# A nanobody against HPr, substitution by substitution

The target was the phosphocarrier protein HPr: MKELTVEITNESGLHARPATAFTQLAAKFASKVTIAANGKTADAKSILTVLTLGATKGTSVTLTADGADEDDALVALSEFLTTNHD

The starting binder was this nanobody (VHH): QVQLVESGGALVQPGGSLRLSCAASGFTFSDYMMRWYRQAPGKEREWVAGIASRSGITSYEDSVEGRFTISRDDARNTVYLQMNSLKPEDTAVYYCAAGNPVSRSGLVRYWGQGTQVTVSS

This is the structural model for those sequences.
Amino acid sequence: MKELTVEITNESGLHARPATAFTQLAAKFASKVTIAANGKTADAKSILTVLTLGATKGTSVTLTADGADEDDALVALSEFLTTNHD
Amino acid sequence: QVQLVESGGALVQPGGSLRLSCAASGFTFSDYMMRWYRQAPGKEREWVAGIASRSGITSYEDSVEGRFTISRDDARNTVYLQMNSLKPEDTAVYYCAAGNPVSRSGLVRYWGQGTQVTVSS
């Protein structure tokens, strides 16, 4: 199990559409992945729980991954949160 | 036409070193997270190392951490894997892989054809 804390710099944060893309990316990893922000924790693979975080640009989030691909998952998901897309 | 062409695979003795290269063309290399995978005989292909497209943050599978180093040269559209302290367990075909973090195609969009690394006395 490993964790990584990043500040969201993506302009859209984790609103509906970016949250969908984030959870779809997270689902491609075999590791269990959680994301914590604003005093809440969500399953990174569940759009409904990710939306409850209220995570926007500037929000500090902590990703936790546990599995054979945990390091790859943390790097890929943190790159998603710090890359402007759309 | 997209190409990923690996090179540098060879037969080496345990404890030896190799440097693999992967030359990329046909896409905007600097937008892609690059990964190395390997596939040993009779086993599933497994992730080995990755390097992010912008931050350059690297990641490694546990059994290679401390021995292997992934790097990239965006000016030359090339990703490298420096492999030190090689063990017989590292014997595999090594594949270069490219995936854009926002891509709809999954983690890997493009695969190379592979280069054989054999670690044996």
């Amino acid at each position: 199990m490993k964790e990584l804390t990043v500040e969201i710099t993506n302009e859209s944060g984790l609103h509906a559409r970016p949250a969908t893309a984030f959870t779809q990316l997270a689902a491609k990893f075999a590791s269990k992945v959680t994301i914590a922000a604003n005093g809440k924790t969500a399953d990174a693979k569940s759009i409904l729980t990710v939306l409850t975080l209220g995570a926007t640009k500037g929000t500090s989030v902590t990703l936790t991954a546990d599995g054979a691909d945990e390091d790859d998952a943390l790097v890929a998901l943190s790159e998603f949160l710090t890359t402007n897309h759309d | 036409q997209v190409q990923l062409v690996e090179s540098g695979g060879a037969l080496v003795q345990p404890g030896g070193s190799l440097r693999l290269s992967c030359a990329a063309s046909g896409f905007t290399f600097s937008d892609y997270m690059m990964r190395w995978y390997r596939q040993a005989p009779g086993k599933e292909r497994e992730w080995v190392a990755g390097i992010a497209s912008r931050s350059g943050i690297t990641s490694y599978e546990d059994s290679v951490e401390g021995r292997f180093t992934i790097s990239r040269d965006d000016a030359r559209n090339t990703v490298y894997l420096q492999m030190n302290s090689l063990k017989p367990e590292d014997t595999a075909v090594y594949y270069c892989a490219a995936g854009n973090p926002v891509s709809r195609s999954g983690l890997v969009r493009y695969w190379g054809q592979g280069t054989q690394v054999t670690v044996s006395s």

Residues are numbered sequentially along each chain, without an antibody numbering scheme. All structures and effects on binding below are a prediction model's plausible guesses, not measurements.

The site centered on an acidic HPr helix bearing Asp71, Asp72 and Glu79, interspersed with nonpolar Val75, Ala76 and Phe80. Nearby lay a second target helix with Leu25 and Lys28, followed by Phe29, and the tail from Thr83 to His85. The nanobody met this surface with its three binding loops, CDR1 to CDR3, and with framework residues such as Trp47.

## CDR2 and the acidic helix

Trial 1 combined R54N and S59D. Binder Arg54 had made a backbone hydrogen bond to target Glu79, while Ser59 had rested against target Asp71 and Val75. The variant showed a loss of predicted affinity. It could not be placed reliably on HPr, but an aspartate beside target Asp71 would plausibly be repelled.

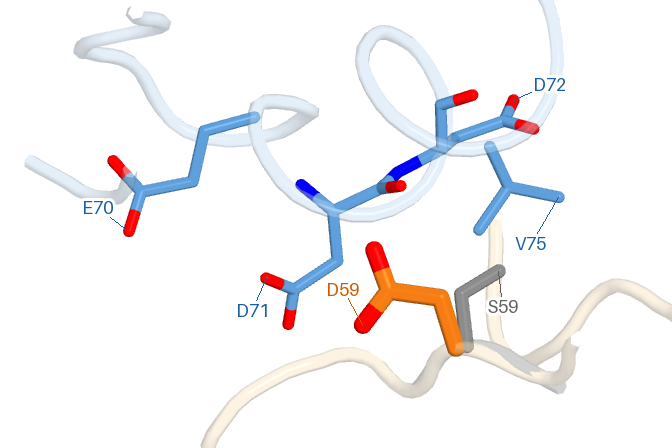
S59D overlaid on the earlier pose, with the old side chain gray, the new one orange, and target Glu70, Asp71, Asp72 and Val75 blue. Dashes in these pictures mark polar contacts in a single prediction; only those that persist from model to model count as bonds in the text.

Trial 2 paired R35E with R54K, again replacing the arginine by target Glu79. Binder Arg35, in CDR1, had formed a salt bridge with target Asp72. Together the substitutions reduced predicted affinity. No dependable pose emerged, though reversing the charge opposite Asp72 seemed a likelier cause than the conservative change to lysine.

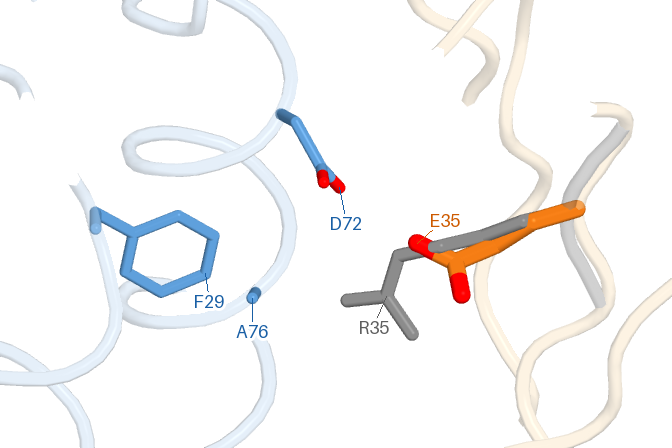
R35E superimposed on the earlier pose, near target Phe29, Asp72 and Ala76.

Trial 3 introduced I57R and S59M. Binder Ile57 had only grazed target Val75, and Ser59 had lain against that valine and Asp71. In a word, the prediction was worse. The binding geometry was uncertain; the longer side chains may have been hard to fit against the helix.

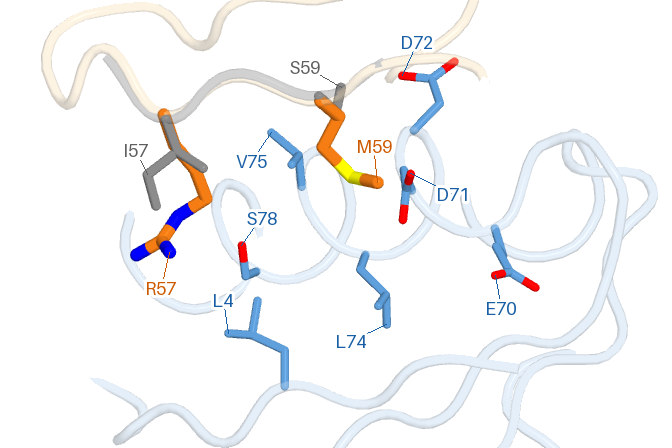
S59M and I57R laid onto the earlier pose, around target Leu4, Asp71, Val75 and Ser78.

Trial 4 made R54Y and L107I. Binder Arg54 had bonded to target Glu79, and Leu107 in CDR3 had leaned on target Lys28 and Phe29. This variant lost modelled affinity, and its contacts could not be assigned. Isoleucine branches closer to the backbone and might fit less well, but the tyrosine could equally have been responsible.

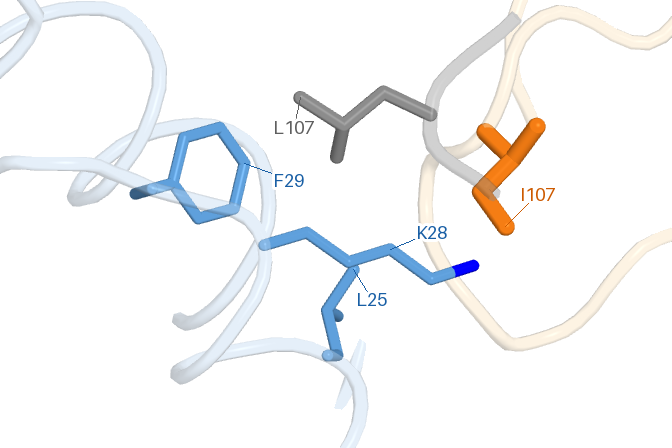
L107I beside target Leu25, Lys28 and Phe29.

Trial 5 applied I57V and R109N, still to the starting design. Binder Ile57 had brushed target Val75, and Arg109 had lacked a lasting partner. The pair helped predicted binding, and the variant became the current lead. Neither new residue touched HPr more than before. Elsewhere, binder Val102 reached target Thr83, while Trp47 lost contact with target Asp71 and Glu65 lost its salt bridge to target Lys2. These shifts did not explain the gain.

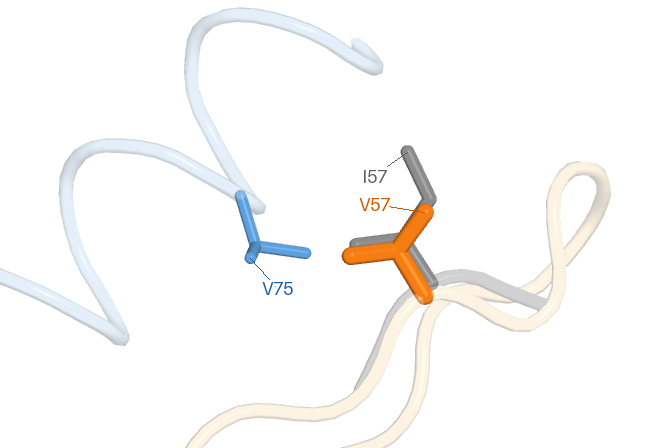
I57V next to target Val75.

## CDR3 and the surface around target Phe29 and Phe80

Trial 6 examined R54Y with L107N, replacing the arginine bonded to target Glu79 and the leucine against target Lys28 and Phe29. Computed binding was greatly diminished, with no trustworthy pose. R54Y had also appeared in the milder loss of trial 4, which cast suspicion on polar Asn107, although the two trials began from different leads.

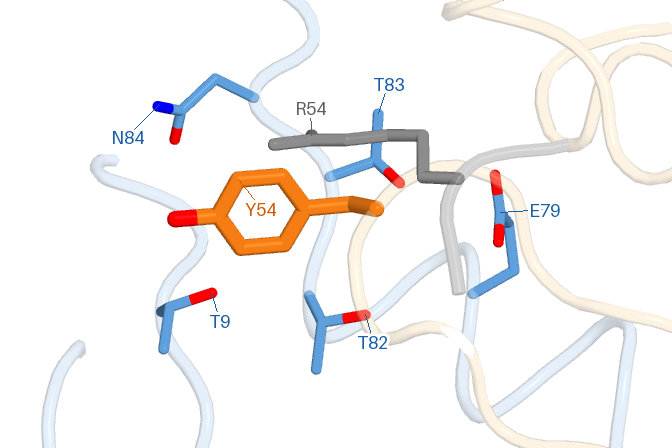
R54Y with target Glu79, Thr82, Thr83 and Asn84.

Trial 7 brought together S55D and L107P. Binder Ser55 had skimmed target Glu79, and Leu107 had covered target Lys28 and Phe29. The result was a large loss of predicted affinity. The complex was too uncertain to read, but proline could have distorted CDR3 while removing the leucine's packing, and aspartate could have repelled Glu79.

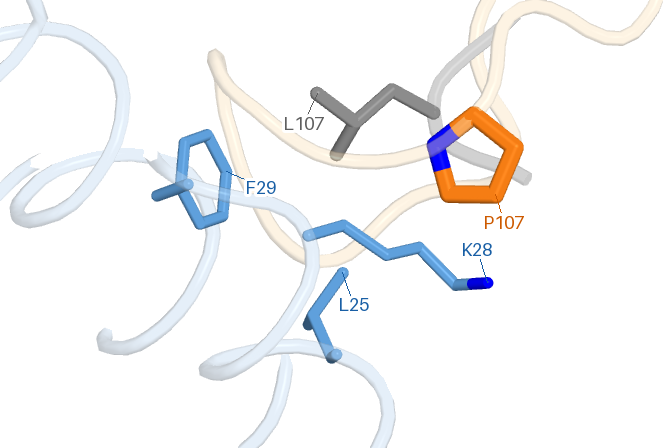
L107P overlaid on the earlier pose, by target Leu25, Lys28 and Phe29.

Trial 8 tested P101V and S103N. Binder Pro101 had touched target Glu79, whereas Ser103 had made no consistent contact. The substitutions enhanced predicted affinity and joined the current lead. Val101 met target Ala76 and Phe80 as well as Glu79, Asn103 found no stable partner, and binder Val102 let go of target Thr83. Broader nonpolar packing by Val101 was a likely explanation, though neither substitution was tried alone.

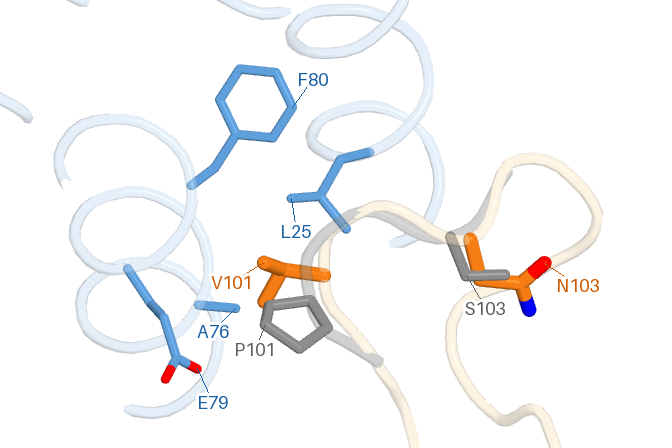
P101V and S103N with target Leu25, Ala76, Glu79 and Phe80.

Trial 9 combined V102F and R104S. Binder Val102 had contacted target His85, and Arg104 had sat near the similarly charged target Arg17. The computed verdict was far better, and both substitutions were carried forward.

Phe102 spread across target Phe80, Thr83, Asn84 and His85, and Ser104 made a backbone hydrogen bond to target Lys28. Binder Met33 and Ala52 also settled against target Glu79, and Trp47 gained a hydrogen bond to target Asp72. The ring probably filled space beside the tail while the serine relieved repulsion, but their contributions could not be separated.

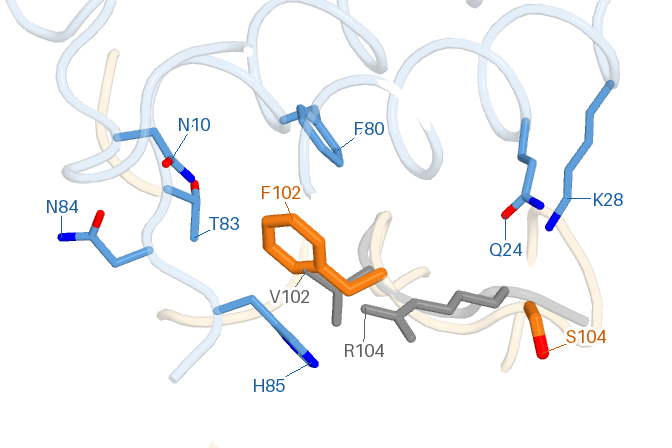
V102F and R104S among target Lys28, Phe80, Thr83, Asn84 and His85.

## The loops along the helix and tail

Trial 10 made Y32H and S59N. In the current lead, Tyr32 had lightly touched target Glu79, and Ser59 had packed against and hydrogen-bonded to target Asp71. The variant kept about the same predicted affinity and was not adopted. His32 remained marginal, while Asn59 bonded to both the side chain and backbone of Asp71 and touched target Val75. A small polar residue seemed acceptable here, though the extra contacts brought no evident benefit.

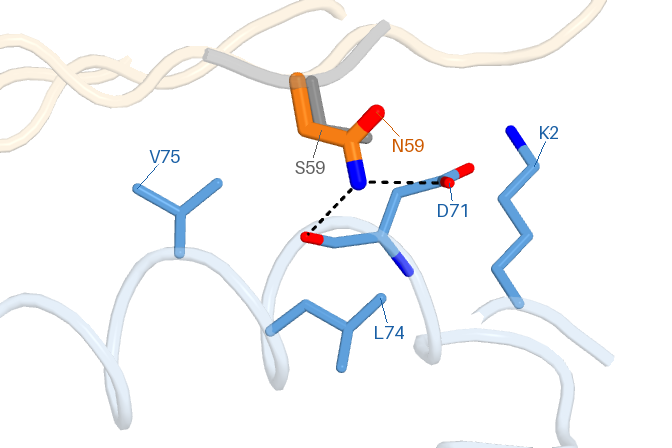
S59N near target Lys2, Asp71, Leu74 and Val75.

Trial 11 turned to M33H and V101W. Binder Met33 had lain across target Val75, Ala76 and Glu79, and Val101 by then nestled among target Leu25, Ala76, Glu79 and Phe80. The pair badly hurt modelled binding, leaving no credible placement. Tryptophan may have overfilled the valine's niche, and histidine may have been a poor replacement for flexible, nonpolar methionine.

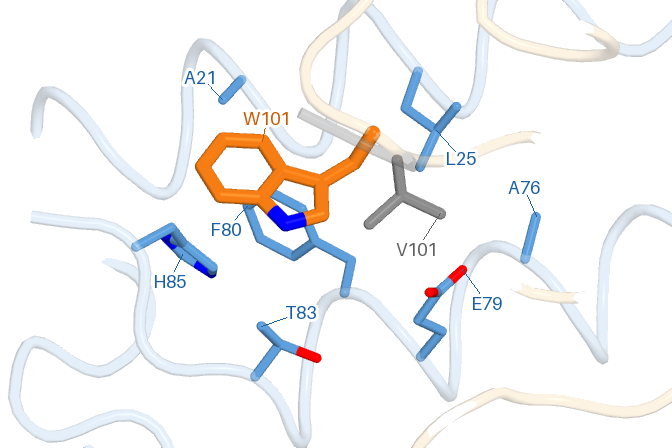
V101W amid target Leu25, Ala76, Glu79 and Phe80.

Trial 12 examined S59Y and F102W. Binder Ser59 had bonded to target Asp71, and Phe102 had fitted against target Phe80 and the tail. Expected binding was sharply diminished. The pose was unresolved, but both substitutions added bulk at existing contacts, so crowding at either was plausible.

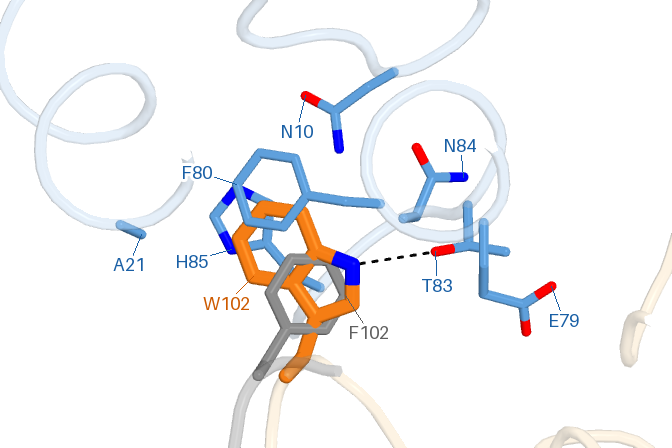
F102W with target Phe80, Thr83, Asn84 and His85.

Trial 13 paired F102D with S104P. Binder Phe102 had spanned target Phe80 and the tail, and Ser104 had made a backbone bond to target Lys28. The outcome was a steep loss of predicted affinity. Pro104 kept that bond, but Asp102 retained only target His85. Binder Met33 also parted from target Glu79, and Trp47 lost its hydrogen bond to target Asp72. Lost aromatic packing was the likeliest cause, although proline might also have strained the loop.

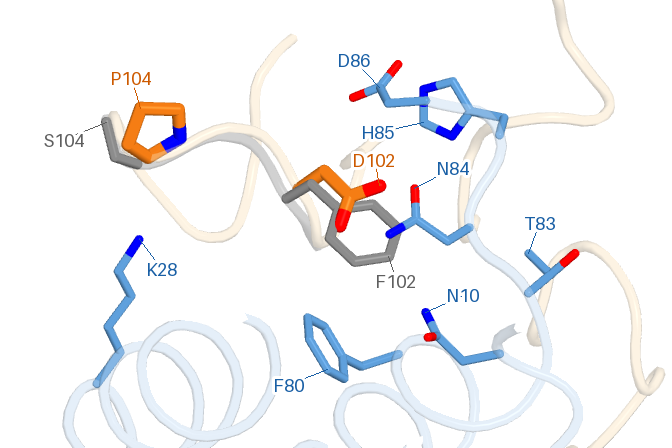
F102D and S104P with target Lys28, Phe80, Thr83 and His85.

## Around target Lys28 and Glu79

Trial 14 introduced Y32R and S105Y. Binder Tyr32 and Ser105 had made only glancing contact with target Glu79 and Lys28, respectively. The substitutions reduced computed affinity. Both new residues stayed peripheral, and Arg32 formed no salt bridge with Glu79. Binder Asn103 lost the backbone hydrogen bond to Lys28 that it made in the current lead, perhaps reflecting a shift in CDR3.

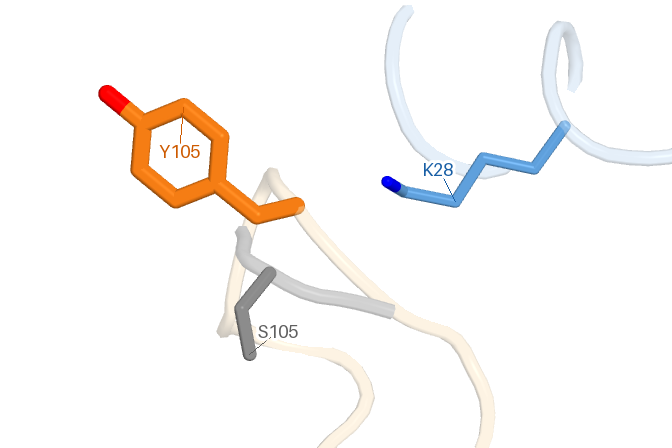
S105Y beside target Lys28.

Trial 15 tested S53Q and L107D. Binder Ser53 had held target Glu79 through backbone and side-chain hydrogen bonds, and Leu107 had rested on target Lys28 and Phe29. Put briefly, the prediction was far worse.

Gln53 kept only the backbone bond, and Asp107 made no lasting contact despite the nearby lysine. Binder Arg54 regained its backbone bond to Glu79 and Val57 met target Ser78, but Met33 left Glu79 and Asn103 lost its bond to Lys28. This patch apparently needed nonpolar packing more than an opposite charge, though losing the serine may also have mattered.

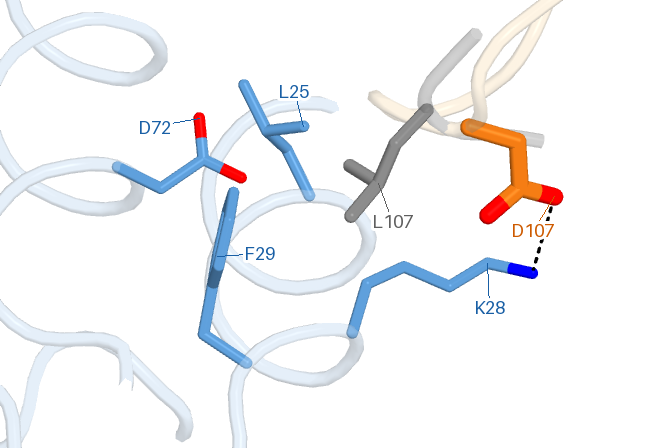
L107D with target Leu25, Lys28, Phe29 and Asp72.

## The helix face from target Asp71 to Phe80

Trial 16 made R35H and S59R. Binder Arg35 had been paired with target Asp72, and Ser59 with target Asp71. This variant lost much of its predicted affinity and had no well-defined pose. Histidine, shorter and mostly uncharged, probably could not sustain the salt bridge, while Arg59 may have been too bulky despite its complementary charge.

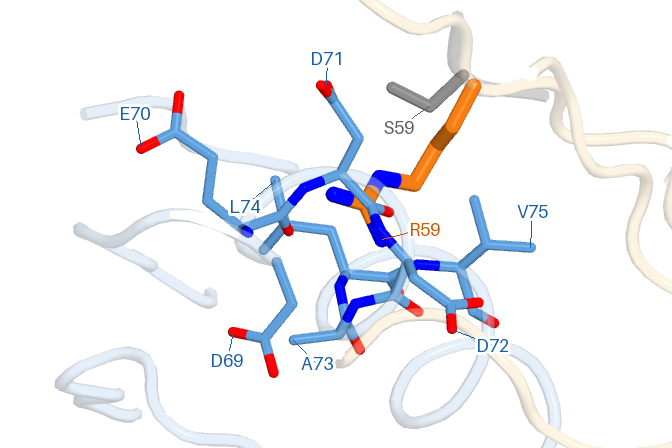
S59R superimposed on the earlier pose, by target Glu70, Asp71, Asp72 and Val75.

Trial 17 combined G50W and V101Y. Binder Gly50 had just reached target Val75, and Val101 had sat among target Leu25, Ala76, Glu79 and Phe80. The pair severely hurt predicted binding. No reliable contacts could be read, but either large ring might have held the nanobody away from the helix.

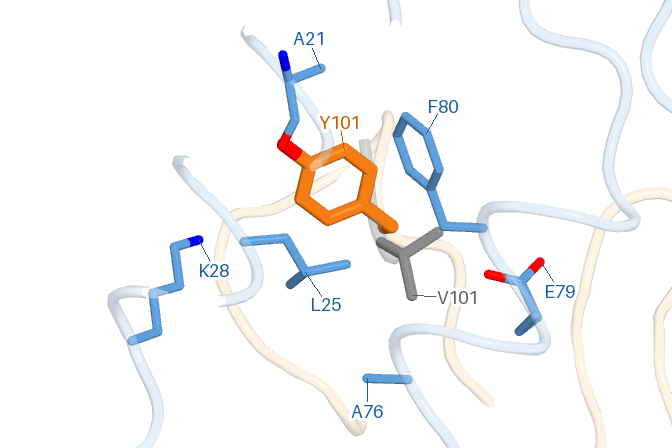
V101Y among target Leu25, Ala76, Glu79 and Phe80.

## The whole interface

The best design was the trial 9 variant, whose predicted binding was far better than that of the start and whose interface was modelled with confidence. It carried I57V, P101V, V102F, S103N, R104S and R109N.

Its sequence was: QVQLVESGGALVQPGGSLRLSCAASGFTFSDYMMRWYRQAPGKEREWVAGIASRSGVTSYEDSVEGRFTISRDDARNTVYLQMNSLKPEDTAVYYCAAGNVFNSSGLVNYWGQGTQVTVSS

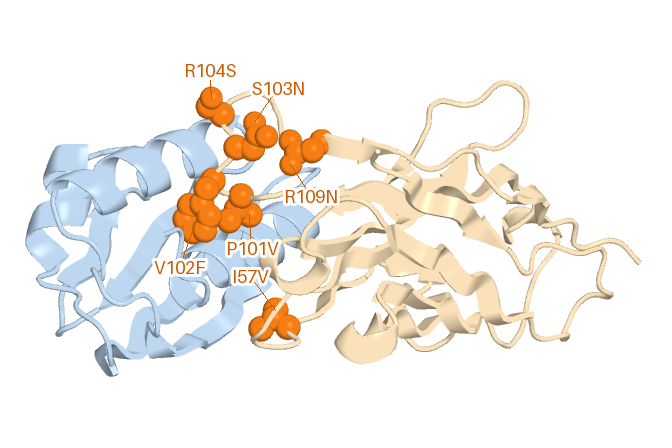
The final complex, with HPr pale blue, the nanobody pale orange and side chains that differ from the start as orange spheres.

Along HPr's acidic helix, the predictions favored a binder with Arg35 opposite target Asp72, flexible Met33 over target Val75 and Ala76, and small hydrogen-bonding side chains: Ser53 for target Glu79, and serine or asparagine at 59 for target Asp71.

In CDR3, they favored nonpolar side chains of matched size: valine at 101 between the helices, phenylalanine at 102 against target Phe80 and the tail, and leucine at 107 on target Lys28 and Phe29. Backbone bonds from binder residues 103 and 104 to Lys28 completed that surface.

Because substitutions came in pairs, each preference remained an inference. With that caution, the predictions argued against bulky residues at binder positions 50, 59 and 101, tryptophan or aspartate at 102, polar residues or proline at 107, acids facing the acidic helix, and a positive charge at 104 near target Arg17.